The target was a cyclic nucleotide-binding domain-containing protein from Thermodesulfobacteriota, possibly a single domain of a longer chain. Its site spanned several strands and neighboring helices, a largely hydrophobic surface interspersed with charged side chains.

Target sequence: MPKNAKFITQDYKEGETLFVQGDTGDYIYIVINGSVEVRKECKGKSECIAKVSSGDILGEMAVLTDEPRCASCVAVEPTRVIMVRDRTLRLALLNNDLPILKPLTSQLIMRFKEAQQQADFYRVKCKKLEQELARLKENLLQFEIQEDN

The starting design was a 69-residue minibinder with two helices joined by an acidic loop.

Starting sequence: SDFRRLERRIDRMTDILLEALASLEDDDNDDDDDAVIFIIILMFMALKYLRFLLRLMQDAQRRARERRR

The predicted pose of the binder on its target:
């Protein structure tokens, strides 16, 4: 473990991967400049779910919840980040004189997860309604062709 | 609009946090810095949450405009 590495500055070239979905998360990333795409694979399909830039934080949930990375992150232009090791955050919680940090962190995590779950729920619901509408339009078109001819 | 004002405030807070982070990058591994680092991380997370909410509201507004046309 580097003795002077509270922060690790890392440069990424266009196309380079910061981390891969499913990996163990040991770092949180803060984008200093550049752009990163967040890509999520669901059922064999890869989808870009966000593009982030200067001032955005990445990978915090895996470190804070001790869960695997929920998405992959890939630089889409030359990108500089600051990396913060999970151990630094853990030590801050153990050694700090601010007892509000633990409940504040828990509250923020909970709120973000709730907002994401709610957005995902409505996204799925909207997709199902759009599929149903498309099916009804197709049926009406077929009915009109058969009846008019 | 209110969304533009909120967006500018989020950007300004982000710039302040980036400056704070750069200031800590120059320091030694002080124990006092660990709590400050954690607070800065929490603030970046809060800004990420606010940006997420702002994007949802902007998307809803855009959809409402497209339904008129």
């Amino acid at each position: 473990m580097p003795k002077n590495a509270k922060f690790i500055t890392q440069d990424y070239k266009e196309g380079e991967t910061l981390f891969v979905q499913g990996d163990t998360g040991d770092y949180i990333y803060i984008v200093i400049n550049g752009s990163v795409e967040v890509r999520k694979e669901c059922k064999g399909k890869s989808e870009c779910i966000a593009k982030v830039s200067s001032g955005d934080i990445l990978g915090e949930m895996a470190v804070l919840t001790d869960e695997p990375r929920c998405a992959s992150c890939v630089a889409v232009e030359p990108t500089r980040v600051i990396m913060v090791r999970d151990r630094t955050l853990r030590l801050a919680l153990l050694n700090n004189d601010l007892p509000i940090l633990k409940p504040l962190t828990s509250q923020l995590i909970m709120r973000f997860k709730e907002a994401q779950q709610q957005a995902d729920f409505y996204r799925v619901k909207c997709k199902k309604l759009e599929q149903e509408l498309a099916r009804l339009k197709e049926n009406l078109l077929q009915f009109e062709i058969q009846e008019d001819n | 609009s209110d969304f533009r004002r909120l967006e500018r405030r989020i950007d300004r807070m982000t710039d302040i946090l980036l400056e704070a982070l750069a200031s800590l990058e120059d320091d030694d591994n002080d124990d006092d810095d660990d709590a400050v680092i954690f607070i800065i991380i929490l603030m970046f997370m809060a800004l990420k949450y606010l940006r997420f909410l702002l994007r949802l509201m902007q998307d809803a507004q855009r959809r409402a405009r497209e339904r008129r046309r």

All structures and outcomes here were computed rather than measured, so each statement about binding is a prediction from a modeled interface. Replacements were made only in the binder, and each candidate was built on the running best and compared with it.

The first candidate carried Leu24Ala/Met45Tyr/Leu56Met, and predicted binding was greatly reduced. In the starting design, Leu24 in the first helix lay against target Phe7. In the second helix, Met45 nestled among target Ile57, Glu60, Leu64 and Leu108, while Leu56 met target Ala119. A rigid tyrosine may fit poorly where flexible methionine sat, but the variant had no reliable placement on the target, and no single replacement could be blamed.

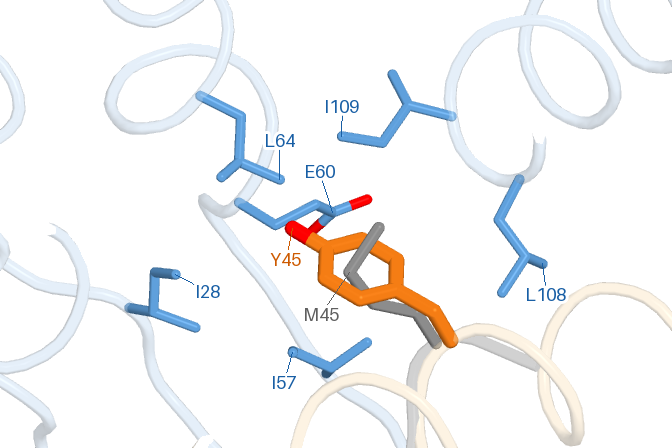
Met45Tyr is shown near target Ile57, Glu60, Leu64 and Leu108, with the old side chain gray, the new one orange and target residues blue. These views use one predicted model apiece and draw its polar contacts as dashes; the text follows the consensus of the predictions, so the two can differ.

Ala46Ser/Lys48Ala/Tyr49Phe, all in the second helix, sharply reduced predicted binding. Binder Lys48 had formed a salt bridge with target Glu60, hydrogen-bonded to the backbone of target Ile57 and rested against target Phe112. Alanine can supply neither that charge nor that reach. Binder Tyr49 had contacted target Arg111 and Phe112, whereas Ala46 only grazed target Leu108. The lysine was the natural suspect, although the uncertain model could not confirm this.

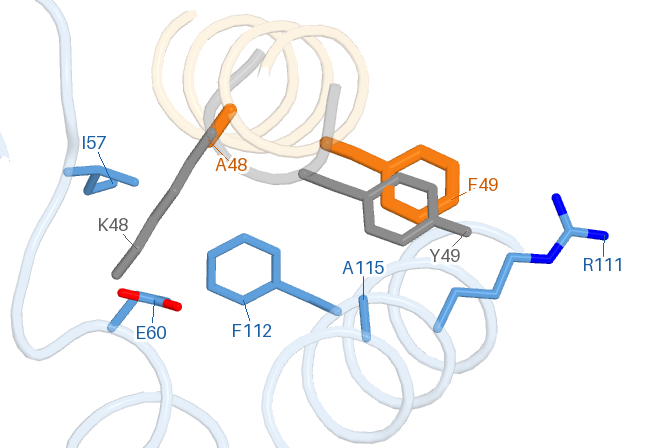
Tyr49Phe and Lys48Ala are shown with target Ile57, Glu60, Arg111 and Phe112.

With Asn29His/Ile41Met/Phe44Val, predicted binding was strongly reduced. The binder's loop residue Asn29 had only brushed target Lys6. In the second helix, Ile41 had touched target Leu89, and Phe44 had covered target Ile30, Gly55 and Ile57. Valine would probably leave much of that strand surface uncovered, but the complex was too poorly defined to show the new contacts.

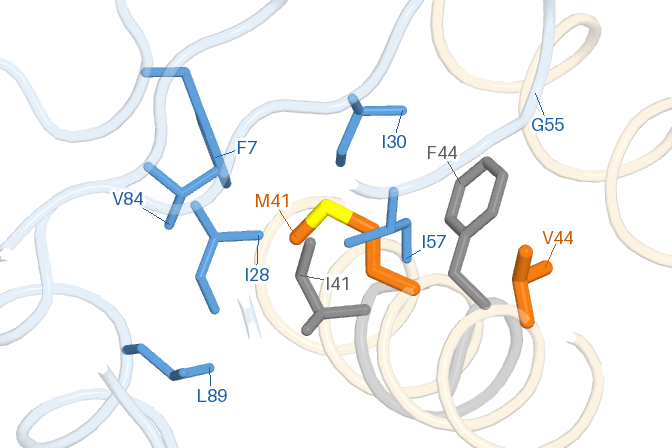
Ile41Met and Phe44Val are shown with target Ile30, Gly55, Ile57 and Leu89.

The next candidate, Leu18Ser/Leu24Phe/Leu42Met, showed a large reduction in predicted binding. These binder leucines had rested on target Gly55, Phe7 and Thr105, respectively, the first two from the first helix and the last from the second. Serine gave up hydrophobic surface, while phenylalanine and methionine altered its shape. No dependable arrangement emerged to tell these effects apart.

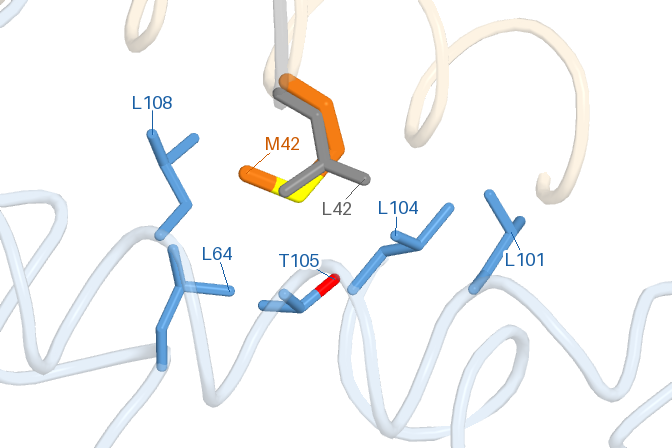
Leu42Met is shown with target Leu101, Leu104, Thr105 and Leu108.

Arg51Lys left predicted binding essentially unchanged. From the second helix, lysine formed the same salt bridge with target Asp56 as arginine had, and binder Asp30 picked up a contact with target Lys6. Either positive side chain apparently served here. The starting design remained the running best.

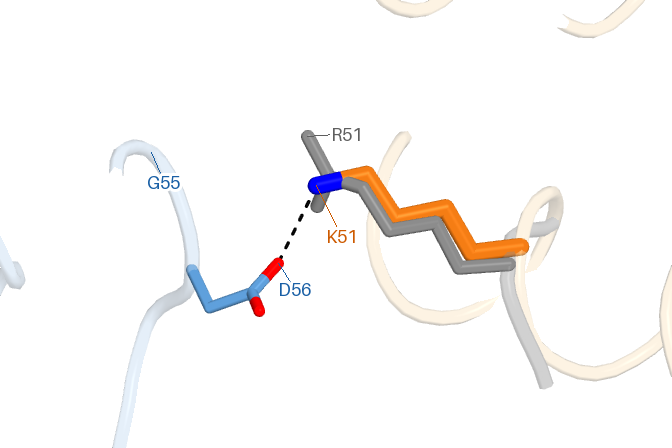
Arg51Lys is shown beside target Gly55 and Asp56.

Predicted binding was severely reduced by Lys48His alone, and the binder could no longer be placed with confidence. Histidine is shorter than lysine and mostly uncharged at neutral pH, so it probably could not reach both target Glu60 and the target Ile57 backbone. The same need for a long, positive side chain would fit the earlier result with alanine.

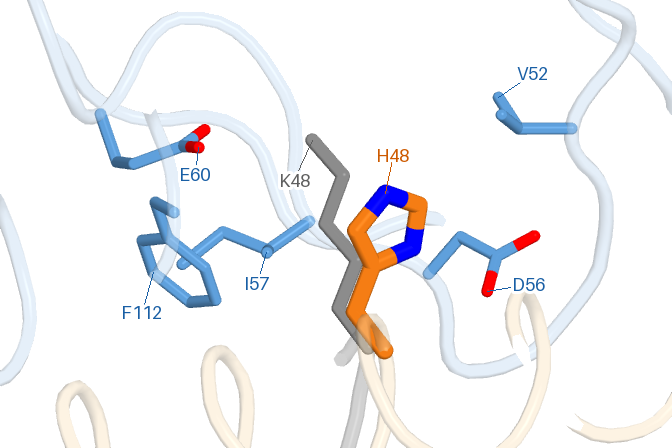
Lys48His is shown with target Ile57, Glu60 and Phe112.

Leu18Val/Phe44His/Tyr49Trp reduced predicted binding by a wide margin. Valine shortened the side chain facing target Gly55, histidine brought polarity to the position over target Ile30 and Ile57, and tryptophan enlarged the ring beside target Arg111 and Phe112. Any of these might have disturbed packing, and the model gave no trustworthy geometry for deciding.

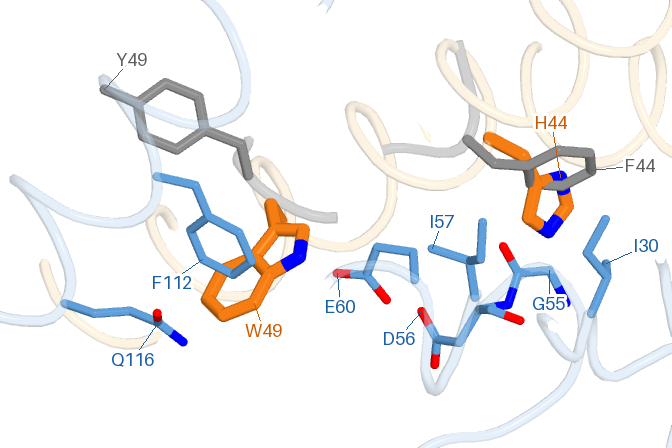
Tyr49Trp and Phe44His, with the variant laid onto the earlier design's pose, are shown near target Ile30, Gly55, Ile57 and Phe112.

For the single replacement Phe44Tyr, predicted binding was drastically reduced. One added hydroxyl was enough to leave the complex without a convincing pose. The patch formed by target Ile30, Gly55 and Ile57 may offer neither room nor a partner for a polar group. With the valine and histidine candidates, this suggested a need for a large but wholly nonpolar side chain at binder position 44.

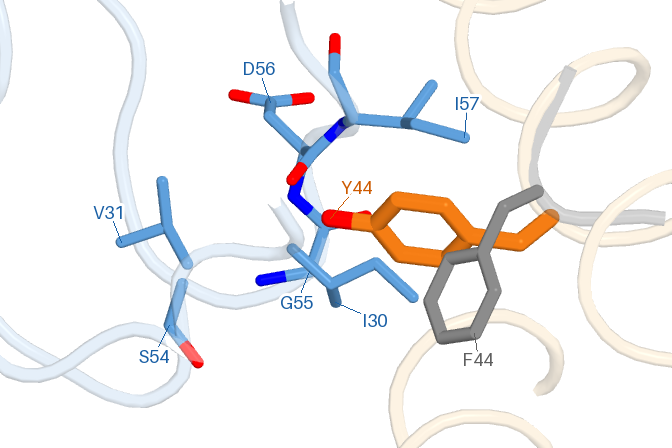
Phe44Tyr, with the variant laid onto the earlier design's pose, is shown near target Ile30, Gly55 and Ile57.

Thr14Gln/Leu24Ile/Lys48Phe brought a steep reduction in predicted binding, and the binder's position was unresolved. In the first helix, Thr14 had contacted target Gly55 and Leu24 had contacted target Phe7. Phenylalanine at binder position 48 offers bulk but no salt bridge or side-chain hydrogen bond. That agreed with the other lysine replacements, though the accompanying changes may have contributed.

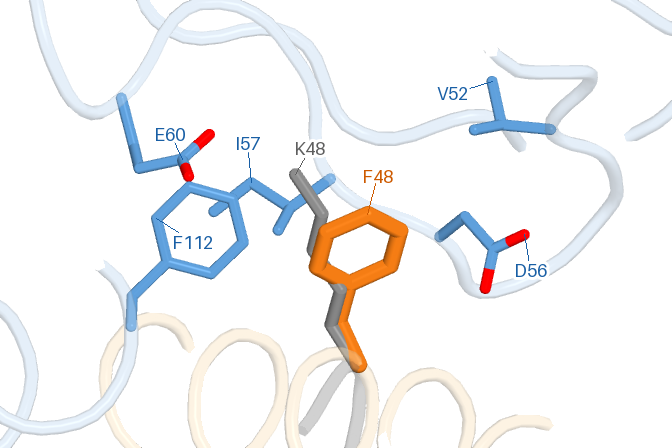
Lys48Phe is shown with target Ile57, Glu60 and Phe112.

Under Leu24Glu/Ile41Val/Phe52Trp, predicted binding was reduced. Binder Glu24 still touched target Phe7, and Val41 still touched target Leu89. Farther along the second helix, Phe52 had lain against target Phe112, Ala115 and Gln116, whereas tryptophan met target Ala115 and Ala119. Binder Tyr49 also lost target Arg111, and Asp30 lost its backbone hydrogen bond to target Lys6. Weaker aromatic packing was a plausible cause, but it was not isolated.

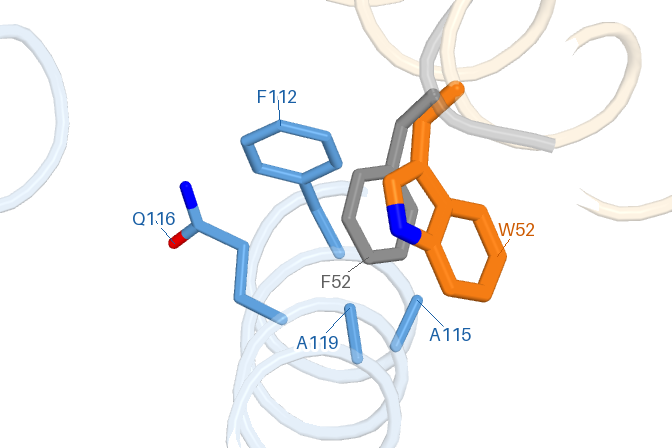
Phe52Trp is shown with target Phe112, Ala115, Gln116 and Ala119.

Leu21Met/Ala22Leu/Asp34Tyr improved predicted binding. In the first helix, Met21 kept the leucine's contacts with target Phe7 and Ile82 but not Ile30. Leu22 reached target Ile32 and Ile82, where alanine had made no steady contact. Early in the second helix, Asp34 had met only target Ala92, while tyrosine also spread across target Lys6, Thr88 and Leu91. Binder Asp33 gained a contact with target Lys6.

The added packing may have outweighed the losses, which included binder Leu18's contact with target Gly55 and the hydrogen bonds from binder Glu25 and Asp30 to target Thr9 and Lys6. All three replacements were carried forward in the new running best.

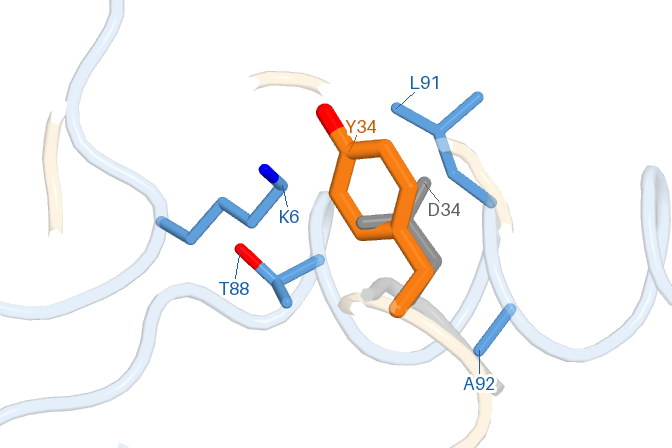
Asp34Tyr is shown with target Lys6, Thr88, Leu91 and Ala92.

Predicted binding was about the same after Asp26Glu. This binder loop aspartate had touched target Ala5 and hydrogen-bonded to the backbone of target Lys6, while the longer glutamate held no steady contact. Those interactions seemed to contribute little, and the replacement was not kept.

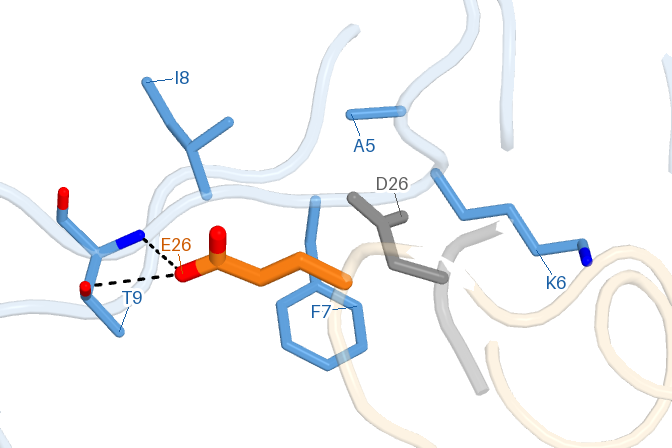
Asp26Glu is shown near target Ala5, Lys6 and Phe7.

Asp30Thr, also in the loop, left predicted binding effectively unchanged. Aspartate had only skimmed target Lys6 in the running best, and with threonine a backbone hydrogen bond to it appeared. An extra bond in a probably mobile loop need not bring a net gain. The running best kept Asp30.

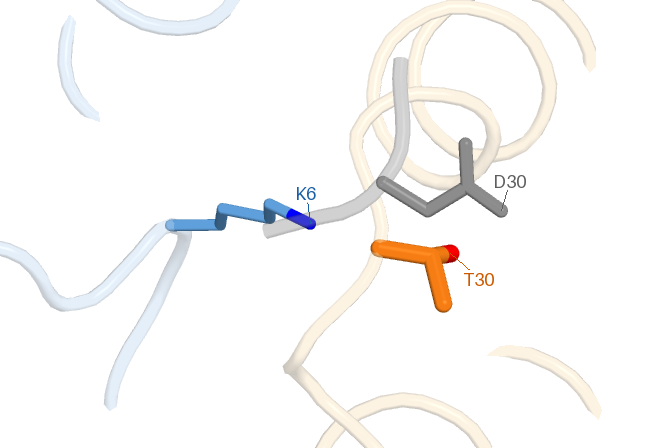
Asp30Thr is shown beside target Lys6.

With Phe38Gly, predicted binding was improved. From the second helix, the ring had contacted target Leu89, Ala92, Leu93, Leu101 and Thr105, whereas glycine made only glancing contacts. Its neighbors shifted, with binder Ile37 gaining target Ala92 and binder Ile39 gaining target Leu98 and Leu101. Meanwhile, binder Ile37, Ile41 and Met45 lost target Thr88, Ile57 and Leu108, respectively.

Glycine usually destabilizes helices and gives up packing, so the contacts did not fully explain the result. Removing the ring may have let the helix settle more comfortably against the target. This candidate became the running best.

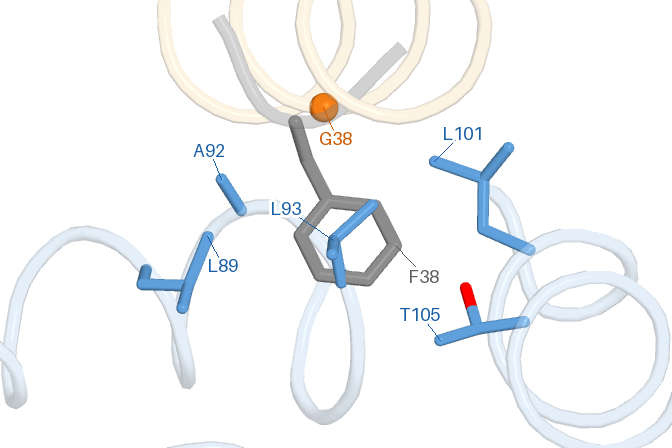
Phe38Gly is shown with target Leu89, Ala92, Leu93, Leu101 and Thr105.

The candidate Leu18Ile/Asp27Ala/Asp33Thr showed improved predicted binding. Binder Ile18 contacted target Ile32, as the leucine by then did. In the loop, Asp27 had lacked a steady partner, but Ala27 made a backbone hydrogen bond to target Lys6. At the start of the second helix, Thr33 lay against that lysine, which aspartate had scarcely reached. Binder Glu25 and Asn29 also gained hydrogen bonds to target Lys6, and Asn29 gained one to the backbone of target Asn4. Removing two crowded negative charges may have helped the loop settle, though credit could not be divided. All three replacements entered the running best.

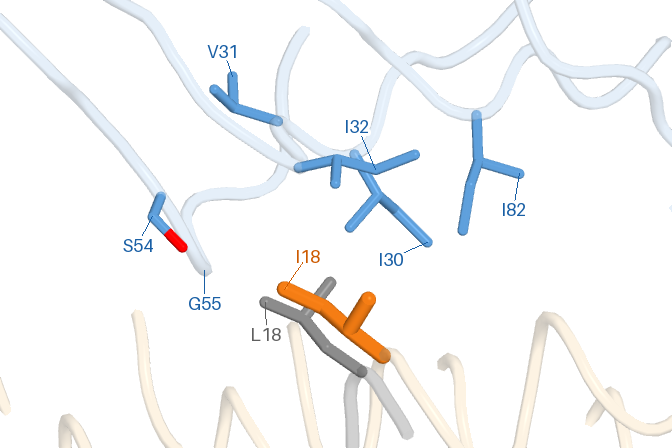
Leu18Ile is shown with target Ile30, Ile32, Gly55 and Ile82.

Glu25Asp/Thr33Ser/Tyr49Asp greatly reduced predicted binding. At the end of the first helix, Asp25 lost the glutamate's contacts with target Lys6 and Phe7, and binder Ser33 only grazed target Lys6. Binder Asp49 formed a salt bridge with target Arg111 but gave up the tyrosine's packing on target Leu108, Arg111 and Phe112. The hydrogen bonds of binder Ala27 and Asn29 disappeared. Binder Asp28 gained a backbone bond to target Lys6, and binder Leu42 reached target Leu93 and Leu101, but these gains and the salt bridge apparently could not compensate. The candidate was set aside.

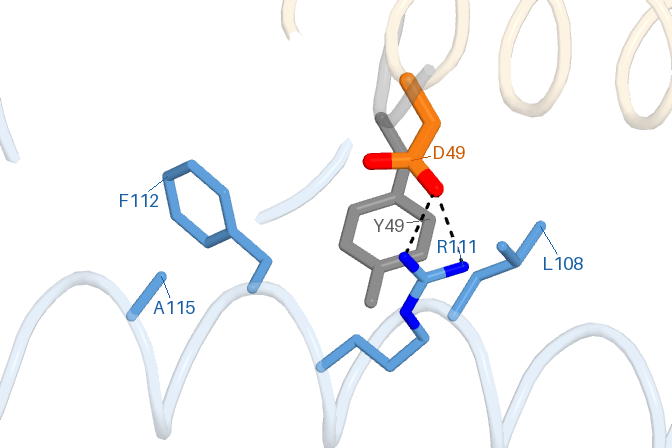
Tyr49Asp is shown with target Leu108, Arg111 and Phe112.

The overall best design carried Leu18Ile/Leu21Met/Ala22Leu/Asp27Ala/Asp33Thr/Asp34Tyr/Phe38Gly. Its modeled interface was confident, and predicted binding was greatly improved over the start.

Final sequence: SDFRRLERRIDRMTDILIEAMLSLEDADNDDDTYAVIGIIILMFMALKYLRFLLRLMQDAQRRARERRR

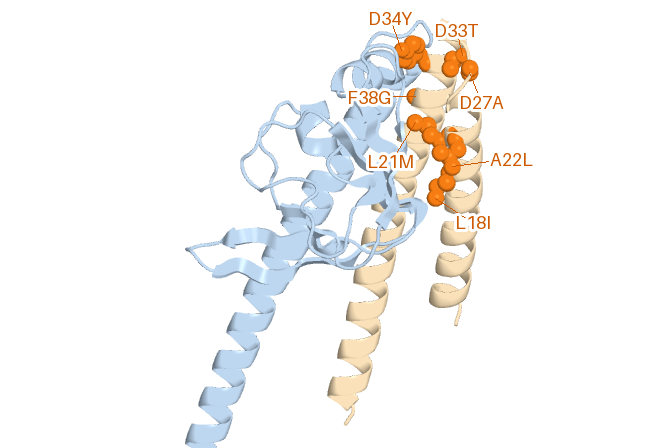
The whole final complex is shown with the target pale blue, the binder pale orange and side chains that differ from the start as orange spheres.

The predictions favored an interface carried by the binder's second helix. The clearest requirements were a nonpolar ring at Phe44, over target Ile30, Gly55 and Ile57, and a long, positive side chain at Lys48, reaching target Glu60 and the Ile57 backbone. Either arginine or lysine suited binder position 51, opposite target Asp56. Glycine was preferred to phenylalanine at binder position 38, near target Ala92, Leu93 and Leu101.

Evidence from combined replacements, which was less direct, supported keeping binder Met45, Tyr49 and Phe52 against the helical surface around target Leu108 and Phe112. It also favored hydrophobic side chains at binder positions 18, 21 and 22 near target Ile32 and Ile82, tyrosine at position 34, and a less acidic loop region hydrogen-bonded around target Lys6. The predictions argued most clearly against adding polarity at binder position 44 or removing the charge and reach at position 48, and more tentatively against trading the ring at position 49 for a salt bridge.